Design review of an antibody Fv against a Burkholderiales biotin-requiring enzyme

The binder covers a surface of strands and adjoining loops on a biotin-requiring enzyme from Burkholderiales, where aliphatic side chains lie among polar and charged ones. The sequence shown may be a single domain of the enzyme.

Target sequence: MSEIHLPQDAWQDVEPGTEALLEQWLVKPGDSVKAGQSVAVVVMVKTSIDVLAPEDGVLDQVLIEADATVAQGKPLATLRAA

Starting Fv: VH: QVQLQESGPGLVKPSETLSLTCTVSGFSITIYFDHWVRQAPGKGLEWLGVIYSDGKAFYNTPFTSRLTISVDTSKNQFSLKLSSVTAADTAVYYCARSGTIPFEHWGQGTLVTVSS VL: EIVLTQSPDFQSVTPKEKVTITCRASQSIGVTLHWYQQKPDQSPKLLIKHVSLSLSGIPSRFSGSGSGTDFTLTINSLEAEDAATYYCQQSRDPPLTFGQGTKLEIK

Folding the sequences together gives this model.
């Protein structure tokens, strides 16, 4: 069981306390994913960032729903082995 | 349905300030991003800047000294002021509001001509 | 600044043809690439978000593909009403930028 996070460099040059908007999930629980696959899009201040699966697996649980915000350090979803 | 409408003078003299207002209706989410985009006659689309509902704005680099974007959340409006205009600023000006993606909702556009 | 270069700039096309428009980014933008259609004297209309996700009401003949730096909009059986200028747009890194546009005309 691993977690899916925004890349750490997404928070570089962002004011403390800023939250990102989870704009769109590109996969759903139960879907197989590959390492490096884009699984979500997040809006940061003035940009969009695609979130990558850290490894091969199956999307287990979505922790941050579309249209919700996420703080730095919070996981977006869990990933389990196939 | 979300509707955006630009308003303001269609003719502005050189060296003066171009001022436009966008009025938004039908939008129901609390986190949104308001943009100005322009298109010179026969040319492509140029992003001018964005303002967040909390009033924080970011401008495209060529405009940082001349452009102000502001928001009035009580009226569901946002505005553009572009100072020291020249003929190069003649364009159709579009406003847009995004909630989840950029530029899903566009105004109809308003032509602003800079001429003596 | 991320430059988006479209190809071709202009194409004269016959109805029912398959049409392919490309967009190349000067650096990787993942899937944060969107396609717009603009007909004369109208505002742009979002066709496809995030490379391949069609908006509601967009005809199925429009599709998108790609990732990273190379992206494609495909019209699989051109209709006369598709005569328009098409723009790609990136949202990965400010300033937000558009491609220079691809104009499609009907022969």
């Amino acid at each position: 069981m691993s977690e899916i996070h925004l890349p750490q460099d997404a928070w570089q040059d962002v004011e403390p306390g800023t939250e990102a908007l989870l704009e769109q999930w590109l996969v759903k629980p139960g879907d197989s994913v590959k390492a490096g696959q884009s699984v979500a899009v997040v809006v940061m201040v003035k940009t969009s960032i695609d979130v990558l699966a850290p490894e091969d697996g199956v999307l287990d649980q979505v922790l941050i729903e579309a249209d919700a915000t996420v703080a730095q350090g919070k996981p977006l979803a869990t990933l389990r082995a196939a | 349905q979300v509707q955006l409408q630009e308003s303001g003078p269609g003719l502005v003299k050189p060296s003066e300030t171009l001022s436009l207002t966008c009025t938004v209706s039908g939008f129901s989410i609390t986190i949104y991003f308001d943009h100005w985009v322009r298109q010179a006659p026969g040319k492509g689309l140029e992003w001018l800047g964005v303002i967040y509902s909390d009033g924080k704005a970011f401008y495209n680099t060529p405009f940082t000294s001349r452009l102000t974007i502001s928001v009035d959340t009580s009226k569901n409006q946002f505005s553009l002021k572009l100072s020291s205009v020249t003929a190069a600023d003649t364009a159709v000006y579009y406003c847009a509001r995004s909630g989840t993606i950029p530029f899903e909702h566009w105004g109809q556009g308003t032509l602003v001509t800079v001429s003596s | 600044e991320i430059v988006l270069t479209q190809s071709p700039d202009f194409q004269s096309v016959t109805p029912k043809e398959k049409v392919t428009i490309t967009c190349r980014a000067s650096q990787s933008i993942g899937v944060t690439l969107h396609w717009y259609q603009q007909k004369p004297d109208q505002s742009p209309k979002l066709l496809i978000k995030h490379v391949s996700l069609s908006l509601s009401g967009i005809p199925s003949r429009f599709s998108g593909s790609g990732s990273g730096t190379d992206f494609t909009l495909t019209i699989n059986s051109l209709e006369a009403e598709d005569a328009a200028t098409y723009y790609c747009q990136q949202s990965r890194d400010p300033p937000l930028t558009f491609g220079q546009g691809t104009k499609l005309e009907i022969k």

All structures and binding effects here are computational predictions, with no experimental measurement behind them. Numbering runs sequentially along each chain and follows no antibody scheme. Binder residues are marked VH or VL, and each mutant is compared with the parent sequence, the best design up to that point.

1. Mutating VH tyrosine 52 to arginine, in CDR-H2, leaves predicted binding about unchanged. The tyrosine rests on target Val45 and hydrogen-bonds to the backbone of Val45 and Lys46, whereas the arginine bonds to the backbone of target Glu19. New packing of VH Val50 on target Lys46 and VH Lys56 on target Val45 may offset the loss. The starting design remains the parent sequence.

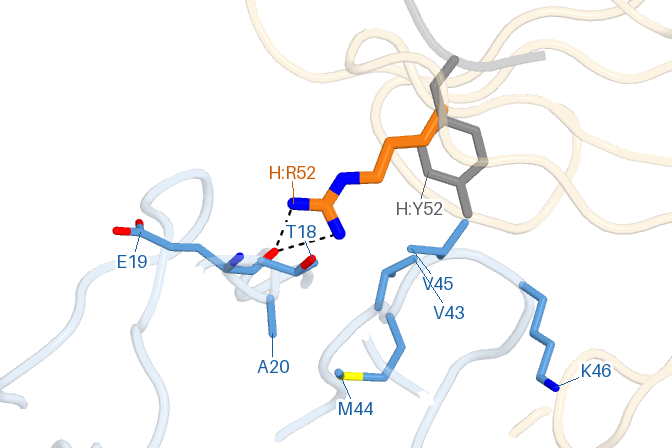
VH tyrosine 52 (gray) to arginine (orange), with target residues including Glu19, Val45 and Lys46 in blue. Throughout, dashed lines are the polar contacts of just the one model drawn; the discussion ignores those that don't recur across predictions.

2. Calculations indicate that VH threonine 100 to serine, with VL valine 31 to leucine, disfavors complex formation. In the parent sequence, the CDR-H3 threonine lies against target Glu23 and Asp67, while the CDR-L1 valine contacts target Ser38 and Asp50. The mutant cannot be placed reliably on the target, so neither mutation can be singled out, and both are dropped.

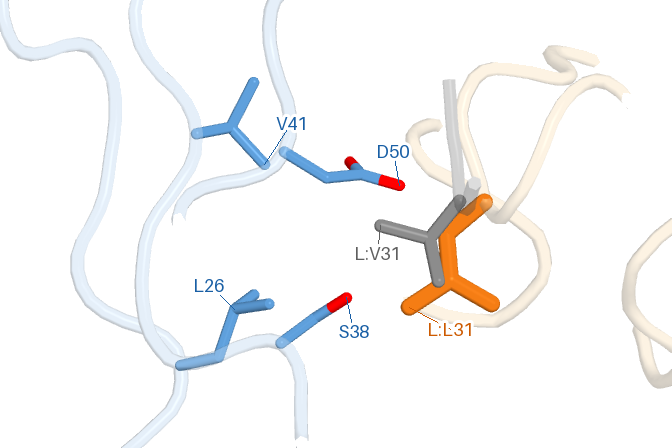
VL valine 31 to leucine, with target Leu26, Ser38, Val41 and Asp50.

3. Following VH isoleucine 29 to arginine and VH proline 102 to tyrosine, predicted binding is greatly enhanced. Neither original residue holds a steady target contact. The CDR-H1 arginine now forms a salt bridge with target Asp67, and the CDR-H3 tyrosine packs against and hydrogen-bonds to target Glu23. VH Ile101 also gains packing, although VH Ile31 leaves target Leu21. Giving these carboxylates partners plausibly explains the gain, but the credit cannot be divided. Both mutations are carried forward.

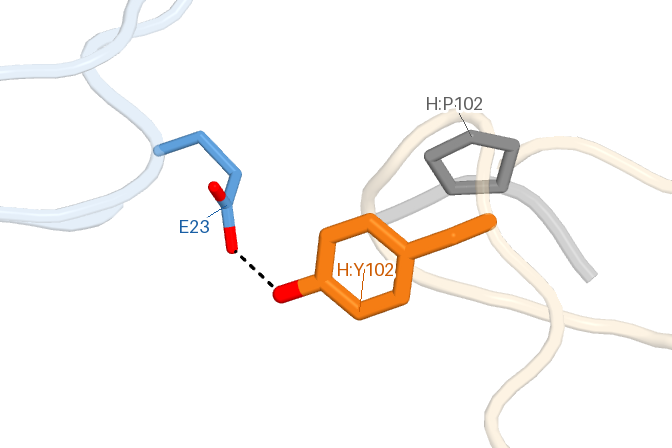
VH proline 102 to tyrosine, beside target Glu23.

4. The mutant combining VL lysine 49 to histidine and VL arginine 92 to asparagine is set against the parent sequence, and its computed binding is far inferior. The framework lysine hydrogen-bonds to target Gln24, while the CDR-L3 arginine only grazes target Thr47, Ser48 and Ile49. No dependable model shows what the replacements do, and neither is kept.

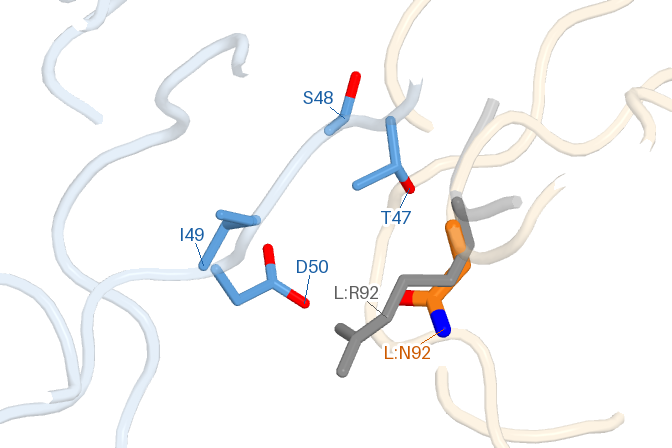
VL arginine 92 to asparagine, alongside target Thr47 through Asp50.

5. VL lysine 49 to histidine, made alone, greatly weakens predicted binding. The bound arrangement is again uncertain, but this mutation is evidently sufficient for a large loss. Histidine is shorter and usually uncharged, so it may be unable to reproduce the lysine's hydrogen bond to target Gln24. The lysine stays.

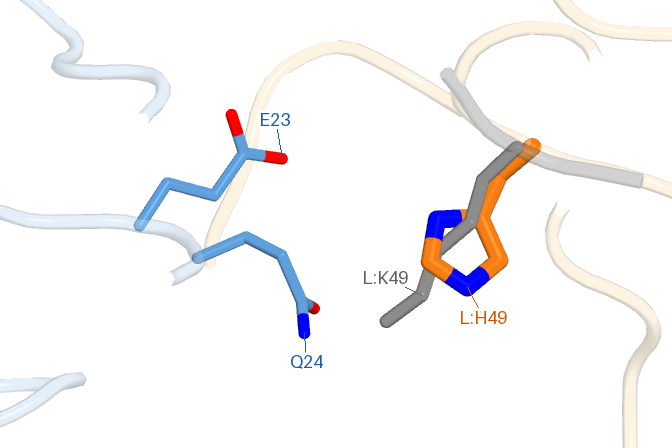
VL lysine 49 to histidine, near target Glu23 and Gln24.

6. Calculations indicate that VH arginine 29 to serine, with VL arginine 92 to lysine, disfavors complex formation. The serine gives up the salt bridge to target Asp67, while the lysine, like the arginine it replaces, only brushes the target. The missing charge pair is the more visible explanation, though the VL mutation may contribute. The parent sequence stands.

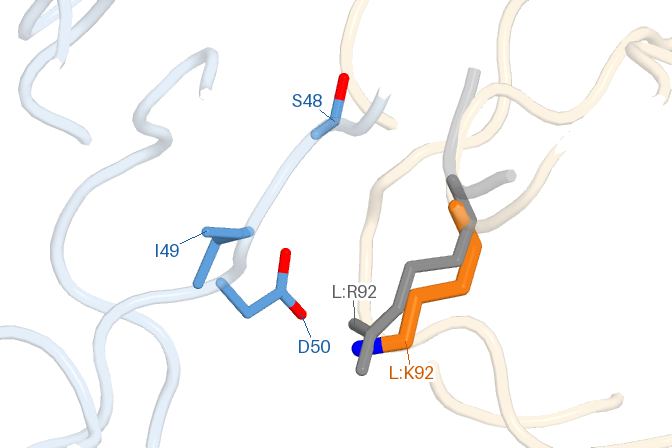
VL arginine 92 to lysine, with target Ser48, Ile49 and Asp50.

7. Following VH tyrosine 52 to alanine and VL arginine 92 to lysine, modelled binding is sharply reduced. Alanine retains none of the tyrosine's packing or hydrogen bonding at target Val45 and Lys46, and VH Phe58 also loses touch with Val45. The VL lysine again makes only glancing contact. Uncovering this target loop is the likely cost, although the alanine is not tested alone. Both mutations are discarded.

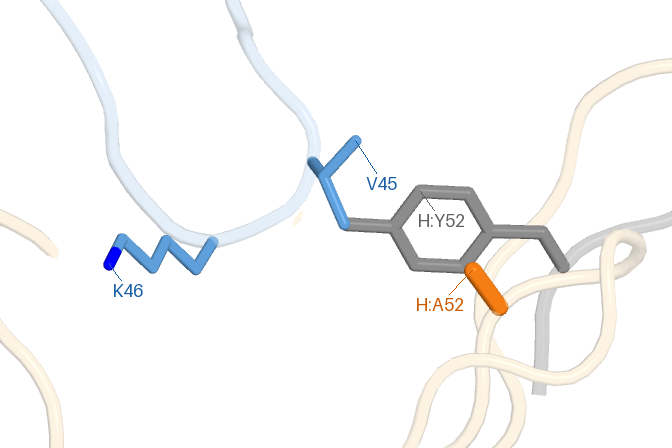
VH tyrosine 52 to alanine, beside target Val45 and Lys46.

8. Set against the parent sequence, the mutant with VL arginine 92 to tyrosine is far inferior in predicted binding. The arginine lies only lightly against target Thr47, Ser48 and Ile49, and the mutant yields no trustworthy complex, so the contacts do not explain a loss this large. The arginine is retained.

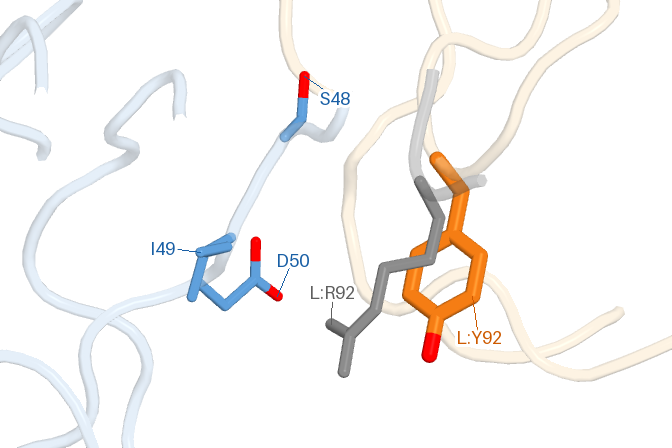
VL arginine 92 to tyrosine, with target Ser48, Ile49 and Asp50.

9. Mutating VL proline 94 to isoleucine, in CDR-L3, greatly improves predicted binding. The proline packs against target Lys46 and Thr47; the isoleucine keeps the Lys46 contact and adds a backbone-to-backbone hydrogen bond with it. Proline has no amide hydrogen, so the benefit may come from freeing the main chain to pair with the target. VL Arg92 gains a bond to the target Ser48 backbone, and VH Ile31 returns to target Leu21, although bonds from VH Tyr52 to target Lys46 and from the VL Ser91 side chain to target Ser48 disappear. The mutation joins the parent sequence.

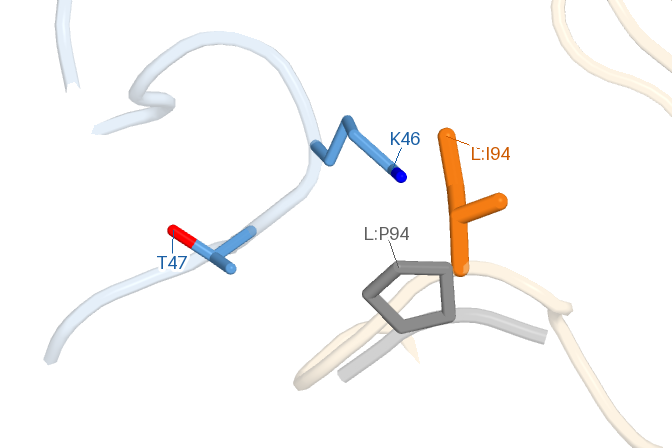
VL proline 94 to isoleucine, next to target Lys46 and Thr47.

10. Calculations indicate that VH arginine 29 to leucine, with VH tyrosine 102 to proline, strongly disfavors complex formation. Leucine cannot form the salt bridge with target Asp67, and proline scarcely reaches target Glu23. VL Arg92 also loses its bonds to the target Ser48 backbone. The result fits a need for polar partners at the acidic residues, again without separating the two positions. Neither mutation is adopted.

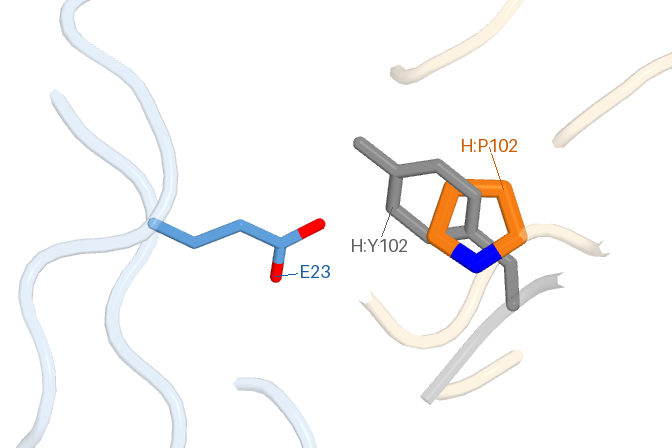
VH tyrosine 102 to proline, beside target Glu23.

11. Following VH phenylalanine 58 to histidine and VL aspartate 93 to serine, predicted binding is greatly reduced. The CDR-H2 histidine still rests on target Lys46, and the CDR-L3 position is peripheral with either residue, so the local contacts explain little. The damage may be indirect, since VH Phe33 leaves target Leu21, VL His50 stops packing against target Glu23, and VL Arg92 loses main-chain pairing with target Ser48. The parent sequence is kept.

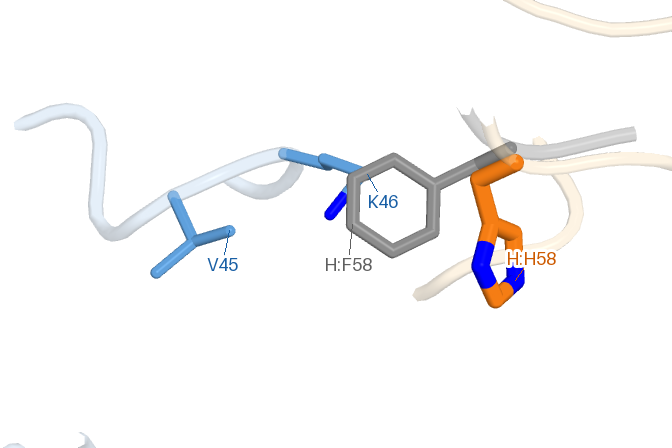
VH phenylalanine 58 to histidine, with target Val45 and Lys46.

12. The mutant combining VH threonine 100 to serine and VH isoleucine 101 to leucine is superior to the parent sequence in computed binding. The serine keeps the threonine's contact with target Glu23 and adds a hydrogen bond to it, while the leucine holds target Val43 but releases Thr47. Removing beta-branched side chains may let CDR-H3 present its hydroxyl more favorably, though neither mutation is isolated. Both are carried forward.

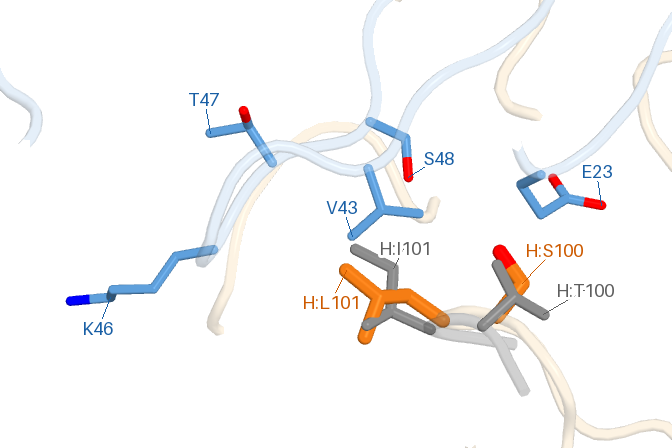
VH threonine 100 to serine and isoleucine 101 to leucine, with target Glu23, Val43 and Thr47.

13. VH serine 100 to valine, together with VL valine 31 to tryptophan, greatly weakens predicted binding. The mutant has no reliable bound structure, so any explanation rests on chemistry. Valine lacks the hydroxyl that bonds to target Glu23, and tryptophan may be too bulky beside target Ser38 and Asp50, as the leucine in mutant 2 may also be. Both mutations are dropped.

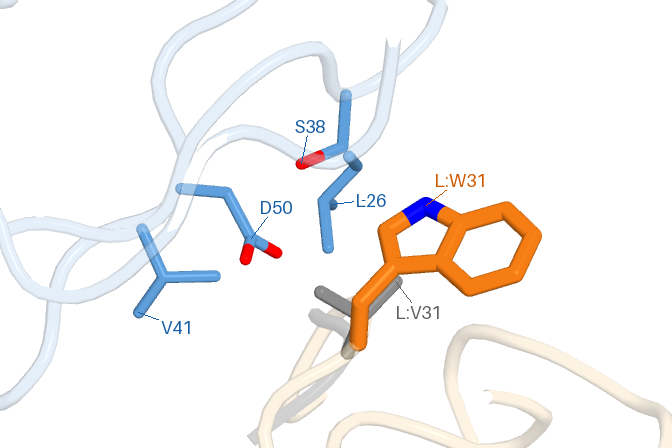
VL valine 31 to tryptophan, with target Leu26, Ser38, Val41 and Asp50.

14. Calculations indicate that VH serine 100 to lysine, with VL serine 91 to histidine, strongly disfavors complex formation. This is despite salt bridges from the lysine to target Glu23 and Asp67. The CDR-L3 histidine still hydrogen-bonds to target Ser48 but loses the serine's main-chain pairing, and VL Thr32 no longer packs there. Disturbing that strand contact, or the cost of burying a long charged side chain, may outweigh the new interactions. The parent sequence stands.

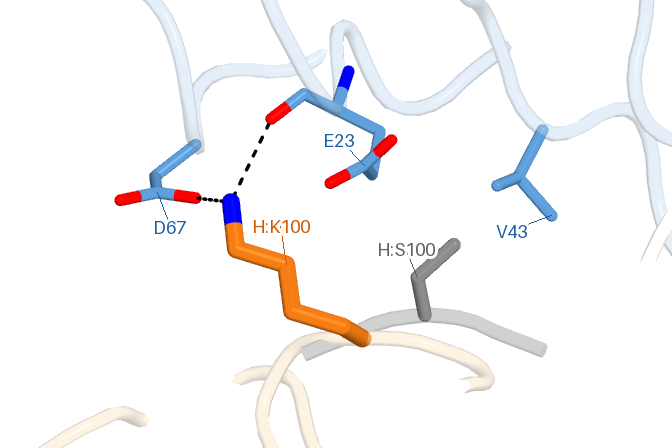
VH serine 100 to lysine, among target Glu23, Val43 and Asp67.

15. Following VH phenylalanine 58 to tyrosine and VH serine 100 to asparagine, modelled binding is reduced. The tyrosine lies against target Lys46 as the phenylalanine does, while the asparagine touches target Glu23 without hydrogen-bonding to it. That missing bond is a plausible cause, though VL Leu53 also loses target Leu26 and an effect of the tyrosine cannot be excluded. Neither mutation is kept.

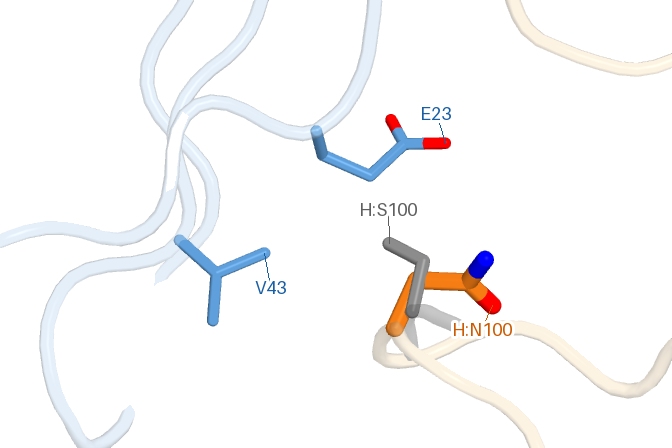
VH serine 100 to asparagine, near target Glu23 and Val43.

16. Set against the parent sequence, the mutant with VH tyrosine 52 to phenylalanine and VH leucine 101 to proline is far inferior in predicted binding. Both replacements pack more broadly, with the phenylalanine reaching target Lys46 and the proline extending to target Lys46, Thr47 and Ser48. However, the tyrosine's bond to the target Val45 backbone is gone, as is the main-chain pairing of VL Arg92 and Ile94 with the target. Extra packing seems a poor substitute for these bonds, and both mutations are rejected.

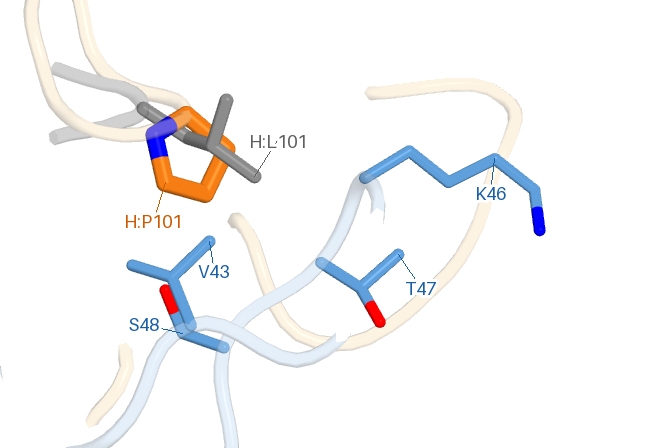
VH leucine 101 to proline, with target Val43, Lys46, Thr47 and Ser48.

The best design in the series is mutant 12, predicted to bind far better than the starting Fv. It carries VH Arg29, Ser100, Leu101 and Tyr102, together with VL Ile94.

Final Fv: VH: QVQLQESGPGLVKPSETLSLTCTVSGFSRTIYFDHWVRQAPGKGLEWLGVIYSDGKAFYNTPFTSRLTISVDTSKNQFSLKLSSVTAADTAVYYCARSGSLYFEHWGQGTLVTVSS VL: EIVLTQSPDFQSVTPKEKVTITCRASQSIGVTLHWYQQKPDQSPKLLIKHVSLSLSGIPSRFSGSGSGTDFTLTINSLEAEDAATYYCQQSRDIPLTFGQGTKLEIK

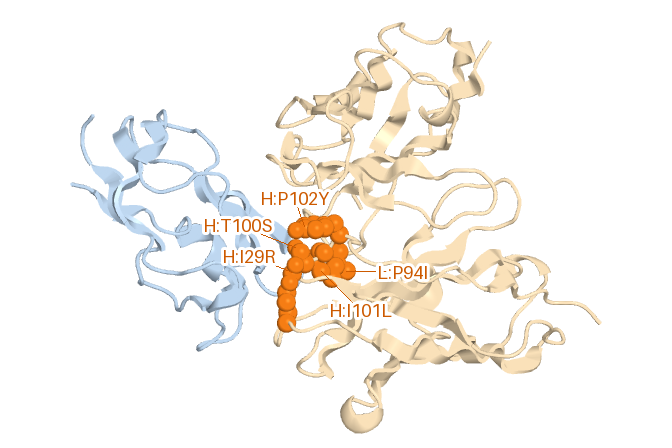
The final complex, with the target pale blue, the binder pale orange and side chains that differ from the start as orange spheres.

The predictions favor a binder that hydrogen-bonds to the target backbone from Val45 to Ser48. VL Ser91 and Arg92 pair with target Ser48, isoleucine in place of proline at VL 94 pairs with target Lys46, and VH Tyr52 offers its hydroxyl to target Val45. At target Glu23 they favor hydrogen-bond donors, namely a small serine at VH 100 and tyrosine at VH 102, alongside VL His50. Target Gln24 appears to suit the long VL Lys49. Arginine at VH 29 accompanies the better designs, although its salt bridge to target Asp67 is not among the final model's contacts. Nonpolar packing completes the site, with VH Ile31 and Phe33 on target Leu21, VH Leu101 on target Val43, and VH Phe58 on target Lys46.

The clearest substitutions to avoid are histidine at VL 49 and tyrosine at VL 92, each predicted to be very costly alone. Paired mutations also argue, less directly, against bulk at VL 31 or 91 and proline at VH 101 or 102. Overall, the predictions favor preserving the backbone pairing over adding salt bridges or packing at its expense.